# Swap by swap: an antibody Fv against SKTS_36600

SKTS_36600 is a bacterial protein of the UPF0125 family. The site our antibody Fv addresses spans several strands and their neighboring loops, mixing aromatic side chains with charges of both signs.

Target sequence: MIVGVAYAATTRQAWLTVQLPDGATVKDAIERSGVLKQFPEIDLEQQKVGIFSKVCKLDAVLADGDRVEIYRPITCDPKAVRRKAKAEGAESDEAS

Starting Fv: VH: QVQLVQSGAEVKKPGASVKVSCKAFGYTFEYDYIHWVRQAPGQGLEWVGWILTYDGVTNYAQKFQGRVTMTRDTSISTAYMELSRLRSDDTAVYYCARFGPRGFSFAIWGQGTMVTVSS VL: DIQMTQSPSSVSASVGDRVTIACRASESILNVLNWYQQRPGKAPQLLIYAASKLQSGVPSRFSGSGSGTDFTLTINSLQPEDFATYYCQQLYTLPSTFGGGTKLEIK

Here is the predicted structure of the unmutated complex.
């Protein structure tokens, strides 16, 4: 079967196609595509993966024509961190 | 049903900017590659780029680099494409599109937004 | 970038005819080749994906074949609603690219 593997970082991106045996999993596609070698920052323990915009587990079985998507890890958004710190500071001020 | 609905037609002067919206219905707009494709009158289809709704990362065709900005607002399930420094050859219908549940193909298209650039 | 060359640019045919449209990629795209139909004033609609697979709801008179660089779309027994423009597209690599289109006109 033929499946796709996509990974998008801000400056570097993978848009790959790989041929696999029937019954292959999401993990198999990621490993066979070469994306882990191209992008050593990918850590499947920390990152969500999906098939056509639906998050799934690494052991999910693929169908022919599926596209595996690797999403960047959830990191502290600078705006979200500022909002949390501001909310904590606002509560402190109100305590007076 | 899965559906993409775009904003209405725009008429702009050269040098202006236009921002086209694409609202998604019938699915979770969190992990989606929204592609943009344009078509000048009487001409073929031209890929502009995509945005990943998860984190806002984009890929633009080189022709549009520096003039196109794609954004999204996940709270209203909407993607945007803004094209700046418009010129007459930017006159086109602008489509948003996404993959269906099978294949590397645009199974789902918005209805298109006509952008006319004329002095 | 992968160039998609589509031929012919236009074809005149009658209802009931068999029509074949060719698409060539400048390098191998495996089977990651799509065909779209576009009627005047409408968005493109997916006909064929993965070179040969019919999209749901597409009549069986449409068929696609090919792999690598050479692809064809065939319409068996042309119907009045088939008069439209047809585009091939590769999504094997970015930027995605389309053929120049084939306008199918009634004779």
């Amino acid at each position: 079967m033929i499946v796709g593997v996509a990974y998008a970082a801000t400056t570097r991106q993978a848009w790959l196609t790989v041929q696999l045996p029937d019954g292959a999993t999401v993990k198999d596609a990621i490993e066979r595509s070469g994306v882990l070698k191209q992008f050593p920052e990918i850590d499947l323990e920390q990152q969500k993966v999906g098939i056509f915009s639906k998050v799934c587990k690494l052991d999910a079985v693929l169908a022919d024509g599926d596209r595996v998507e690797i999403y960047r890890p959830i990191t502290c958004d600078p705006k979200a961190v500022r909002r949390k710190a501001k909310a904590e500071g606002a509560e402190s001020d109100e305590a007076s | 049903q899965v559906q993409l609905v775009q904003s209405g037609a725009e008429v702009k002067k050269p040098g202006a900017s236009v921002k086209v919206s694409c609202k998604a219905f019938g699915y979770t707009f969190e992990y989606d590659y929204i592609h943009w494709v344009r078509q000048a009158p009487g001409q073929g289809l031209e890929w502009v780029g995509w945005i990943l709704t998860y984190d806002g990362v984009t890929n633009y065709a080189q022709k549009f680099q520096g003039r196109v900005t794609m954004t999204r607002d996940t709270s209203i399930s909407t993607a945007y494409m803004e094209l700046s420094r418009l010129r007459s050859d930017d006159t086109a219908v602008y489509y948003c599109a996404r993959f269906g549940p099978r294949g590397f193909s645009f199974a789902i298209w918005g209805q298109g937004t006509m952008v006319t650039v004329s002095s | 970038d992968i160039q998609m060359t589509q031929s012919p640019s236009s074809v005149s045919a009658s209802v009931g005819d068999r029509v074949t449209i060719a698409c060539r990629a400048s390098e191998s795209i495996l089977n990651v080749l799509n065909w779209y139909q576009q009627r005047p004033g409408k968005a493109p609609q997916l006909l064929i994906y993965a070179a040969s697979k019919l999209q749901s709801g597409v009549p069986s008179r449409f068929s696609g074949s090919g792999s690598g660089t050479d692809f064809t779309l065939t319409i068996n027994s042309l119907q009045p609603e088939d008069f439209a423009t047809y585009y091939c597209q590769q999504l094997y690599t970015l930027p995605s690219t389309f053929g120049g289109g084939t306008k199918l006109e009634i004779k």

The target's strands present Gln13, Trp15, Arg67 and Glu69, while its loops supply Phe52, Ser53, Asp64 through Asp66, Tyr71 and Arg72. Antibody residues are always labeled heavy or light here, and the others belong to the target. Numbering runs sequentially along each chain instead of following an antibody scheme.

Nothing here has been assayed: every structure and every effect on binding is a model's prediction. Each mutant is built on the running best and compared with it, beginning with the starting Fv.

## Heavy Asp32Trp/Gly100Ile

Incorporating heavy Asp32Trp/Gly100Ile is predicted to reduce affinity sharply. Heavy Asp32 normally hydrogen-bonds to target Ser53, and heavy Gly100 grazes Phe52. The mutant cannot be placed reliably on the target, perhaps because there is too little room for the added bulk.

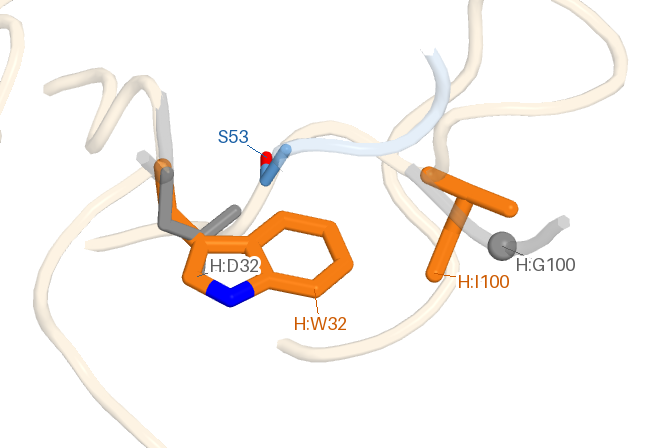
Heavy Asp32Trp/Gly100Ile with target Ser53, showing old side chains in gray, new ones in orange and the target in blue. Throughout, dashed lines are the polar contacts of just the one model drawn; the text counts only contacts that most of the models share.

## Heavy Tyr31Asp/Asn59Gly

Introducing heavy Tyr31Asp/Asn59Gly decreases predicted affinity. Heavy Tyr31 hydrogen-bonds to target Lys48, makes a backbone hydrogen bond to Ser53, and rests against Ser53, Val55 and Tyr71. The smaller aspartate keeps only the Tyr71 contact, while glycine gives up heavy Asn59's hydrogen bond to Gln13. Contacts gained elsewhere apparently do not compensate.

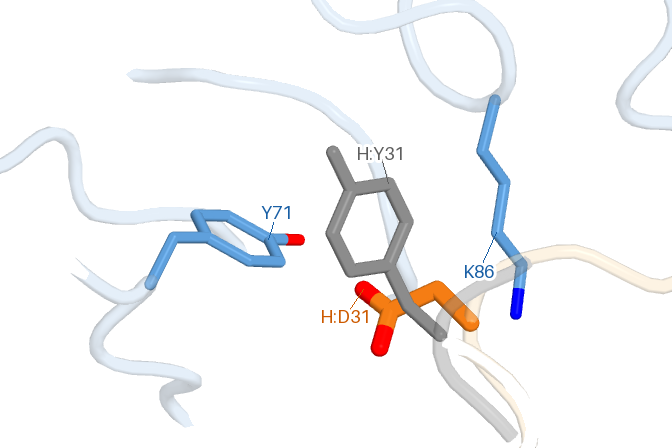
Heavy Tyr31Asp with target Tyr71 and Lys86, the old binder overlaid on the new pose.

## Heavy Asp32Tyr/Gly103Leu

After heavy Asp32Tyr/Gly103Leu, computed affinity is much lower, and no dependable binding arrangement emerges. The swaps replace the aspartate that bonds to target Ser53 and the glycine whose backbone pairs with that of Gly65. Glycine permits close approaches and unusual backbone angles, which leucine may not manage.

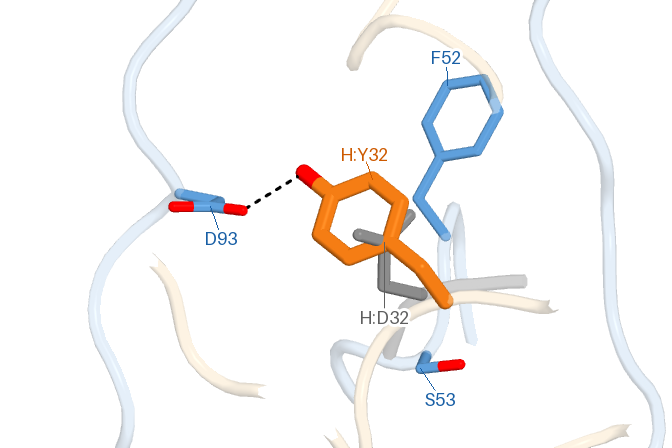
Heavy Asp32Tyr with target Phe52, Ser53 and Asp93.

## Heavy Tyr31Val/Tyr33Glu

The short version for heavy Tyr31Val/Tyr33Glu: much worse predicted binding. Both rings go, including that of heavy Tyr33, which lies against target Trp15 and Glu69. The mutant's placement is uncertain, but a glutamate beside Glu69 would plausibly be repelled.

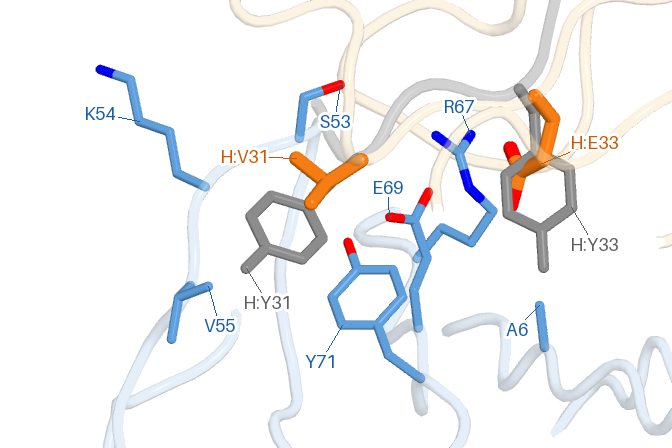
Heavy Tyr31Val/Tyr33Glu among target residues including Ser53, Val55, Arg67, Glu69 and Tyr71.

## Heavy Tyr31Phe/Gly103Gln

Engineered into the running best, heavy Tyr31Phe/Gly103Gln loosens modelled binding. Phenylalanine preserves the tyrosine's packing and backbone bond but has no hydroxyl to offer target Lys48. Heavy Gln103 loses the backbone pairing with Gly65 and only brushes that residue and Phe52. Either missing hydrogen bond could explain the drop.

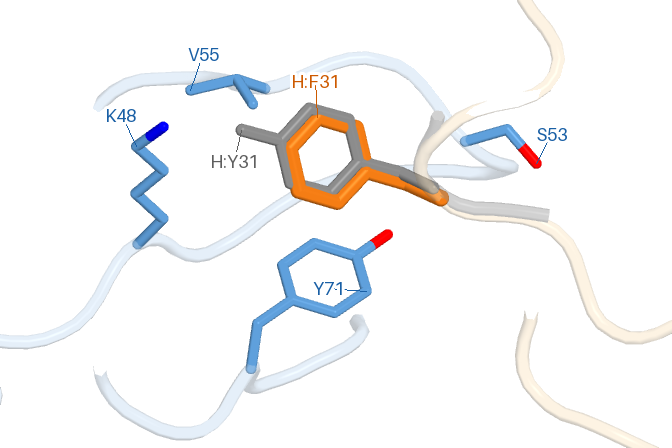
Heavy Tyr31Phe with target Lys48, Ser53, Val55 and Tyr71.

## Heavy Tyr54Asp/light Leu30Phe

Incorporating heavy Tyr54Asp/light Leu30Phe is expected to cut affinity severely. Heavy Tyr54 lies along target Tyr71 and Arg72 and hydrogen-bonds to the Arg72 backbone, whereas light Leu30 only skims Thr17. That makes the lost tyrosine the likelier culprit, though there is no trustworthy structure of the mutant complex to check.

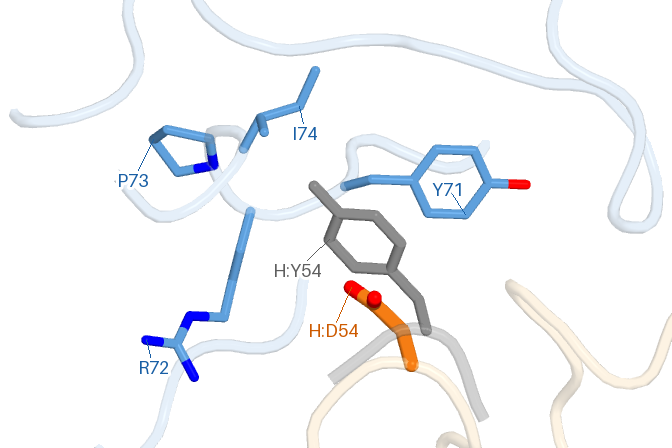
Heavy Tyr54Asp beside the target loop from Tyr71 to Ile74.

## Heavy Tyr33Asn/Asp55Asn

Introducing heavy Tyr33Asn/Asp55Asn greatly decreases predicted affinity and leaves the Fv's position unresolved. One swap removes the ring that meets target Trp15 and Glu69. The other neutralizes heavy Asp55, the salt-bridge partner of Arg72. Asparagine resembles aspartate in shape but cannot supply its charge.

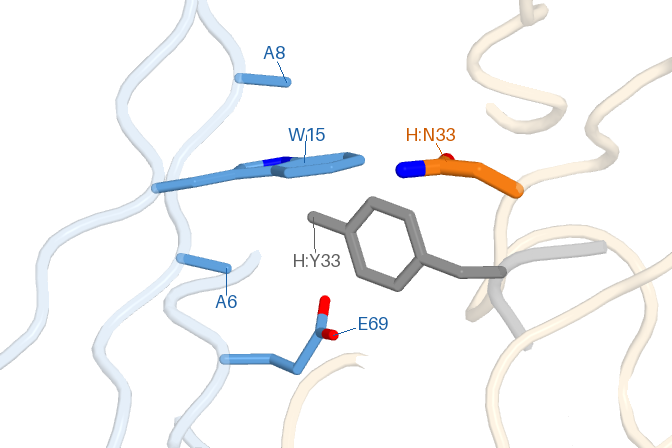
Heavy Tyr33Asn with target Ala6, Ala8, Trp15 and Glu69.

## Heavy Tyr33Phe/light Leu94Lys

After heavy Tyr33Phe/light Leu94Lys, computed affinity is about the same. Heavy Phe33 stays against target Trp15 and trades Glu69 for Ala8. Light Leu94's packing with Trp15 gives way to a glancing contact between lysine and Gln13.

The Fv also shifts, losing hydrogen bonds to Lys48 and Ser53 while heavy His35 reaches Trp15 and the heavy Gly100 backbone bonds to Arg67. Gains and losses seem to cancel, and the starting Fv remains the running best.

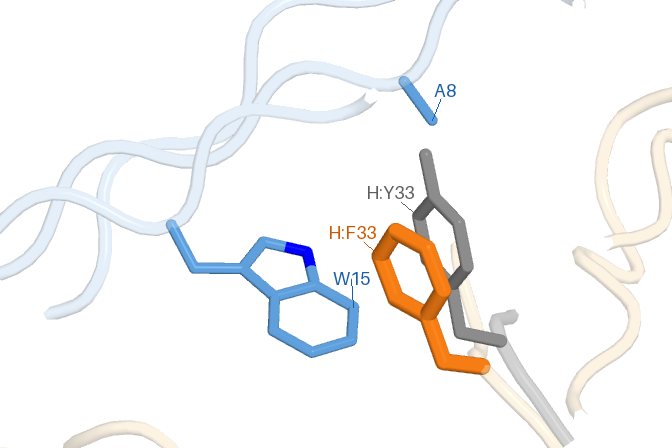
Heavy Tyr33Phe with target Ala8 and Trp15, the old binder overlaid on the new pose.

## Heavy Phe99Glu/Phe106Leu

The short version for heavy Phe99Glu/Phe106Leu: better predicted binding. Heavy Phe99 sits against target Trp15, Phe52 and Arg67, and glutamate exchanges that packing for a salt bridge with Arg67. Meanwhile, heavy Tyr33 gains a hydrogen bond to Glu69, and light Leu91 settles against Trp15.

Neither side chain at heavy 106 makes lasting contact with the target. Answering Arg67's positive charge is therefore the more obvious explanation, although an indirect contribution from leucine remains possible. Both swaps carry forward into the new running best.

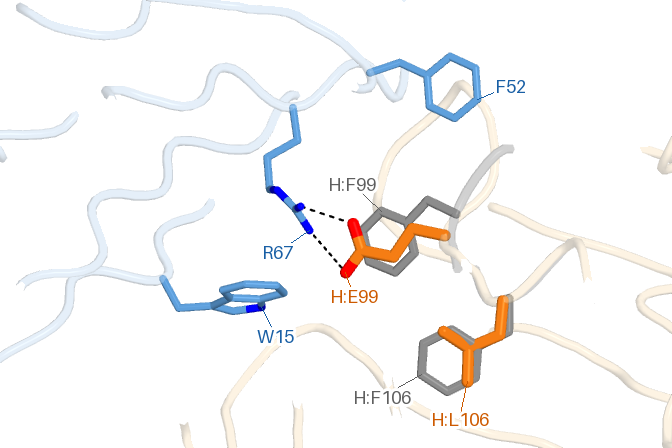
Heavy Phe99Glu/Phe106Leu with target Trp15, Phe52 and Arg67.

## Heavy Gly100Asn/light Leu94Gln

Engineered into the running best, heavy Gly100Asn/light Leu94Gln greatly weakens modelled binding, and the complex takes no reliable form. Asparagine adds a side chain where glycine just reaches target Phe52, and glutamine replaces a hydrophobic partner of Trp15. Since lysine is tolerated at light 94 in an earlier mutant, suspicion leans toward the loss of glycine.

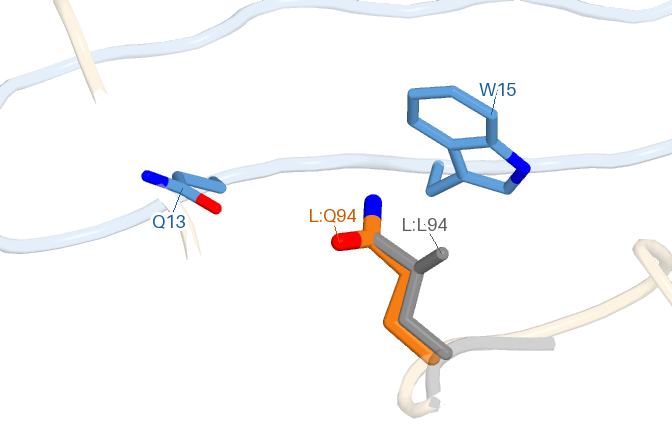
Light Leu94Gln with target Gln13 and Trp15.

## Heavy Tyr33Met/Leu52Tyr

Incorporating heavy Tyr33Met/Leu52Tyr is predicted to reduce affinity steeply. In the running best, heavy Tyr33 contacts target Trp15, Arg67 and Glu69, with a hydrogen bond to Glu69 that methionine cannot donate. Heavy Leu52 lightly meets Ala8, Glu69 and Tyr71, where a tyrosine might cause crowding. The mutant's geometry is too uncertain to confirm either idea.

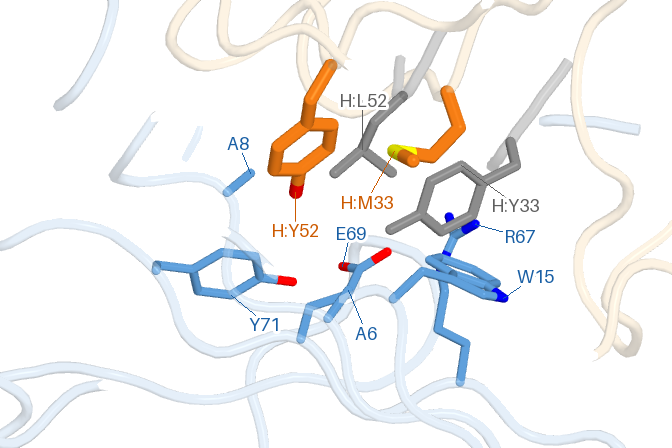
Heavy Tyr33Met/Leu52Tyr among target residues including Trp15, Arg67, Glu69 and Tyr71.

## Heavy Tyr54Ala/Arg102Leu

Introducing heavy Tyr54Ala/Arg102Leu lowers predicted affinity by a wide margin, with no convincing fit to the target. Alanine strips away the ring lying along Tyr71 and Arg72. Leucine replaces heavy Arg102, which forms a salt bridge with Asp66, bonds to the Asp64 backbone and leans on Gly65. The mutant probably loses its hold on both loops.

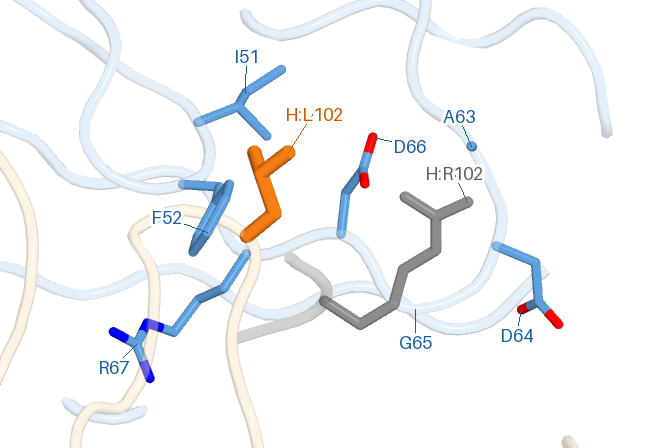
Heavy Arg102Leu, overlaid on the earlier design's pose, with target residues including Phe52, Asp64, Gly65 and Asp66.

## Heavy Asn59Gln/light Leu91Phe

After heavy Asn59Gln/light Leu91Phe, computed affinity is far lower. Glutamine is only one methylene longer than asparagine, yet the hydrogen bond to target Gln13 disappears, as does the one from the heavy Thr58 backbone. Light Phe91 retains leucine's packing and backbone bond with Trp15, but heavy Glu99 now sits close to the like-charged Glu69. Lost bonds and new repulsion may both contribute.

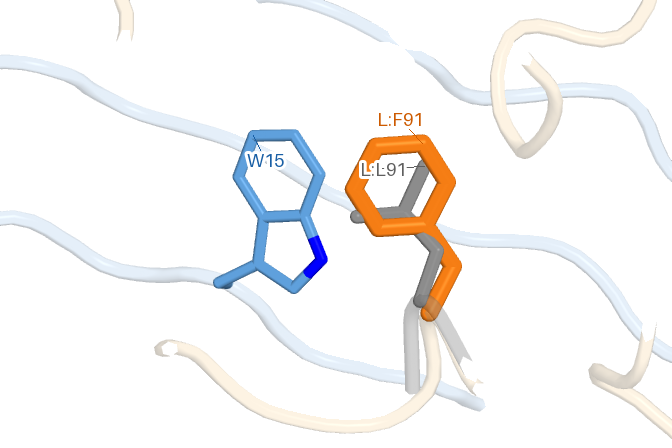
Light Leu91Phe with target Trp15.

## Heavy Arg102Ser/light Lys53Ser

The short version for heavy Arg102Ser/light Lys53Ser: far worse predicted binding. Heavy Arg102 pairs with target Asp66, and light Lys53 with Asp64. Short, neutral serines can form neither salt bridge to this acidic loop, which may be why the mutant finds no well-defined position.

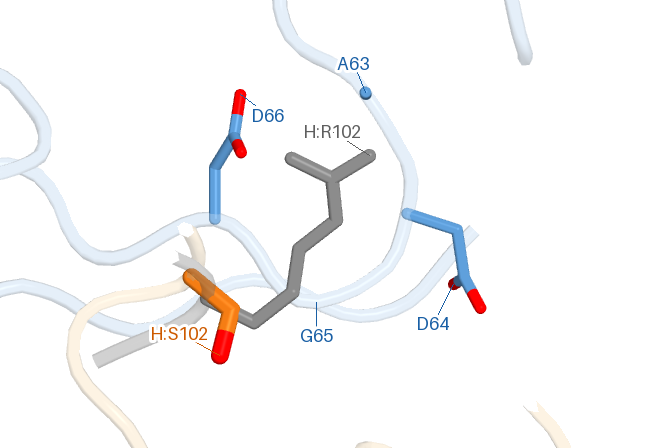
Heavy Arg102Ser beside the target loop from Ala63 to Asp66.

## Heavy Tyr31Val/Tyr54Asp

Engineered into the running best, heavy Tyr31Val/Tyr54Asp loosens modelled binding. Valine contacts target Phe52 and Ser53 but lacks tyrosine's reach to Lys48, Val55 and Tyr71. Heavy Asp54 leaves Tyr71 and Arg72 to hydrogen-bond with Ser53, bringing its negative charge near Glu69. Heavy Tyr33 also loses its hold on Glu69, and fresh contacts with Ile2 and Thr17 appear insufficient to make up the difference.

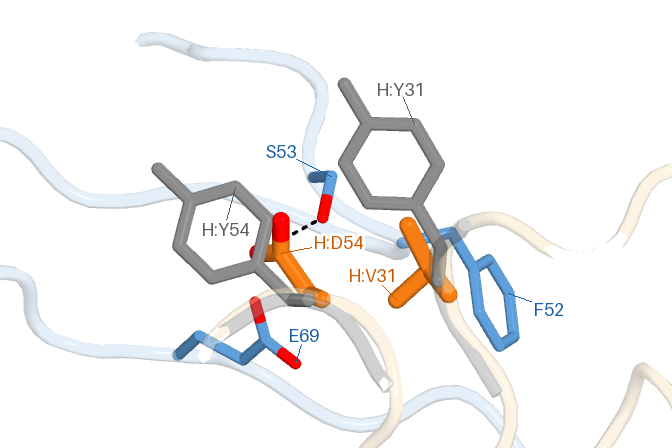
Heavy Tyr31Val/Tyr54Asp with target Phe52, Ser53 and Glu69, the old binder overlaid on the new pose.

## Heavy Pro101Trp/Arg102Lys

Incorporating heavy Pro101Trp/Arg102Lys is expected to reduce affinity. Tryptophan rests against target Phe52, as proline does. Lysine keeps the Asp66 salt bridge and also meets Phe52, but drops arginine's contacts with Gly65 and the Asp64 backbone. Heavy Arg98 loses its own contact with Phe52. Preserving a charge evidently need not preserve the interactions around it.

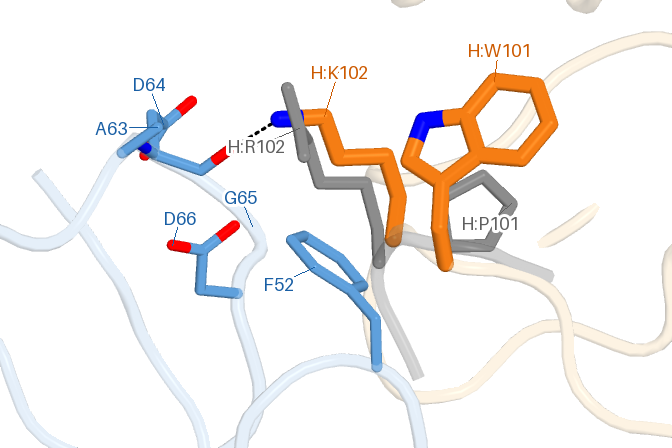
Heavy Pro101Trp/Arg102Lys with target Phe52 and Ala63 through Asp66.

## Heavy Tyr33Arg/light Tyr92Val

Introducing heavy Tyr33Arg/light Tyr92Val increases predicted affinity. Arginine still lies against target Trp15 and turns the hydrogen bond with Glu69 into a salt bridge. Its long chain and flat, positive tip seem well suited to a spot between an aromatic ring and an acid.

Light Val92 only brushes Trp15 and Thr17, where tyrosine rests against Thr17. Elsewhere, heavy Leu52 gains packing with Glu69 and heavy Phe104 with Ile2, while some other contacts lapse. The salt bridge is a plausible cause, but neither swap is tested alone. Both join the running best.

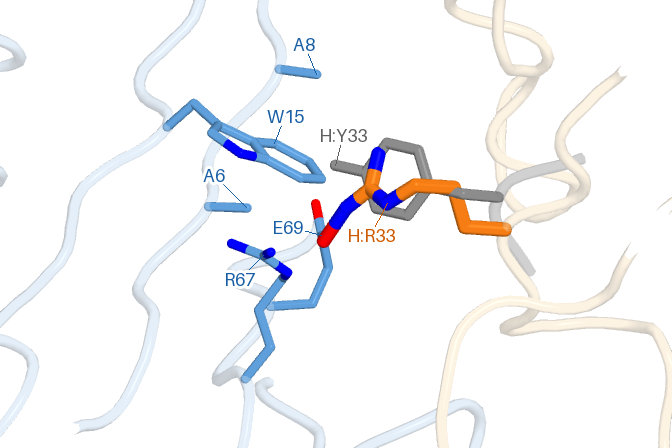
Heavy Tyr33Arg with target Ala6, Ala8, Trp15, Arg67 and Glu69.

## Heavy Tyr54Val/Glu99Tyr

After heavy Tyr54Val/Glu99Tyr, computed affinity is much lower. Valine still touches target Tyr71 but loses both the packing and the hydrogen bond with Arg72. Heavy Tyr99 sets a ring against Trp15 and Arg67 at the cost of the salt bridge. Packing alone seems a poor substitute for these polar interactions, and neither swap is kept.

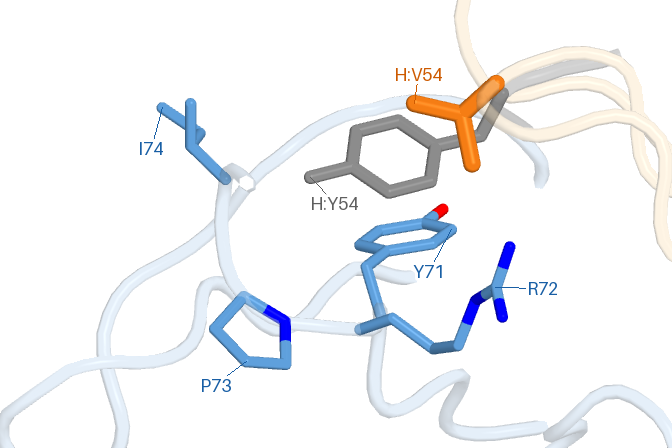
Heavy Tyr54Val beside the target loop from Tyr71 to Ile74.

## The resulting Fv

The best design overall carries heavy Tyr33Arg/Phe99Glu/Phe106Leu and light Tyr92Val. It is predicted to bind far better than the starting Fv, although confidence in its modelled interface is only moderate.

Final Fv: VH: QVQLVQSGAEVKKPGASVKVSCKAFGYTFEYDRIHWVRQAPGQGLEWVGWILTYDGVTNYAQKFQGRVTMTRDTSISTAYMELSRLRSDDTAVYYCAREGPRGFSLAIWGQGTMVTVSS VL: DIQMTQSPSSVSASVGDRVTIACRASESILNVLNWYQQRPGKAPQLLIYAASKLQSGVPSRFSGSGSGTDFTLTINSLQPEDFATYYCQQLVTLPSTFGGGTKLEIK

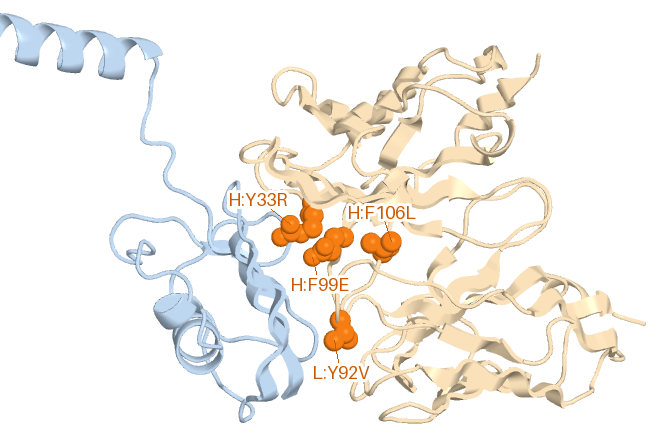
The whole final complex, with the target in pale blue, the Fv in pale orange and side chains that differ from the start as orange spheres.

## What this target wants from a binder

The predictions favor complementary charges on the target's strands: glutamate at heavy 99 for Arg67, and arginine at heavy 33 for Glu69. Hydrophobic packing accompanies those pairs. Heavy Trp50, light Leu91 and light Leu94 gather around target Trp15, while heavy Phe104 covers Ile2 through Gly4.

At the loops, the predictions favor tyrosines at heavy 31 and heavy 54, each combining a broad ring with hydrogen bonding. They also favor keeping an acid at heavy 55 for Arg72 and a base at light 53 for Asp64. Arginine looks the safest choice at heavy 102, although its Asp66 salt bridge is not among the final model's main contacts.

Small residues appear to matter too: glycines at heavy 100 and heavy 103, aspartate at heavy 32, and asparagine at heavy 59 for Gln13. Because every mutant changes two positions, each preference is an inference. Taken together, the predictions argue against enlarging those small residues, shrinking the loop-binding tyrosines, stripping the positive charges that face the acidic loop, or bringing a negative charge too near target Glu69.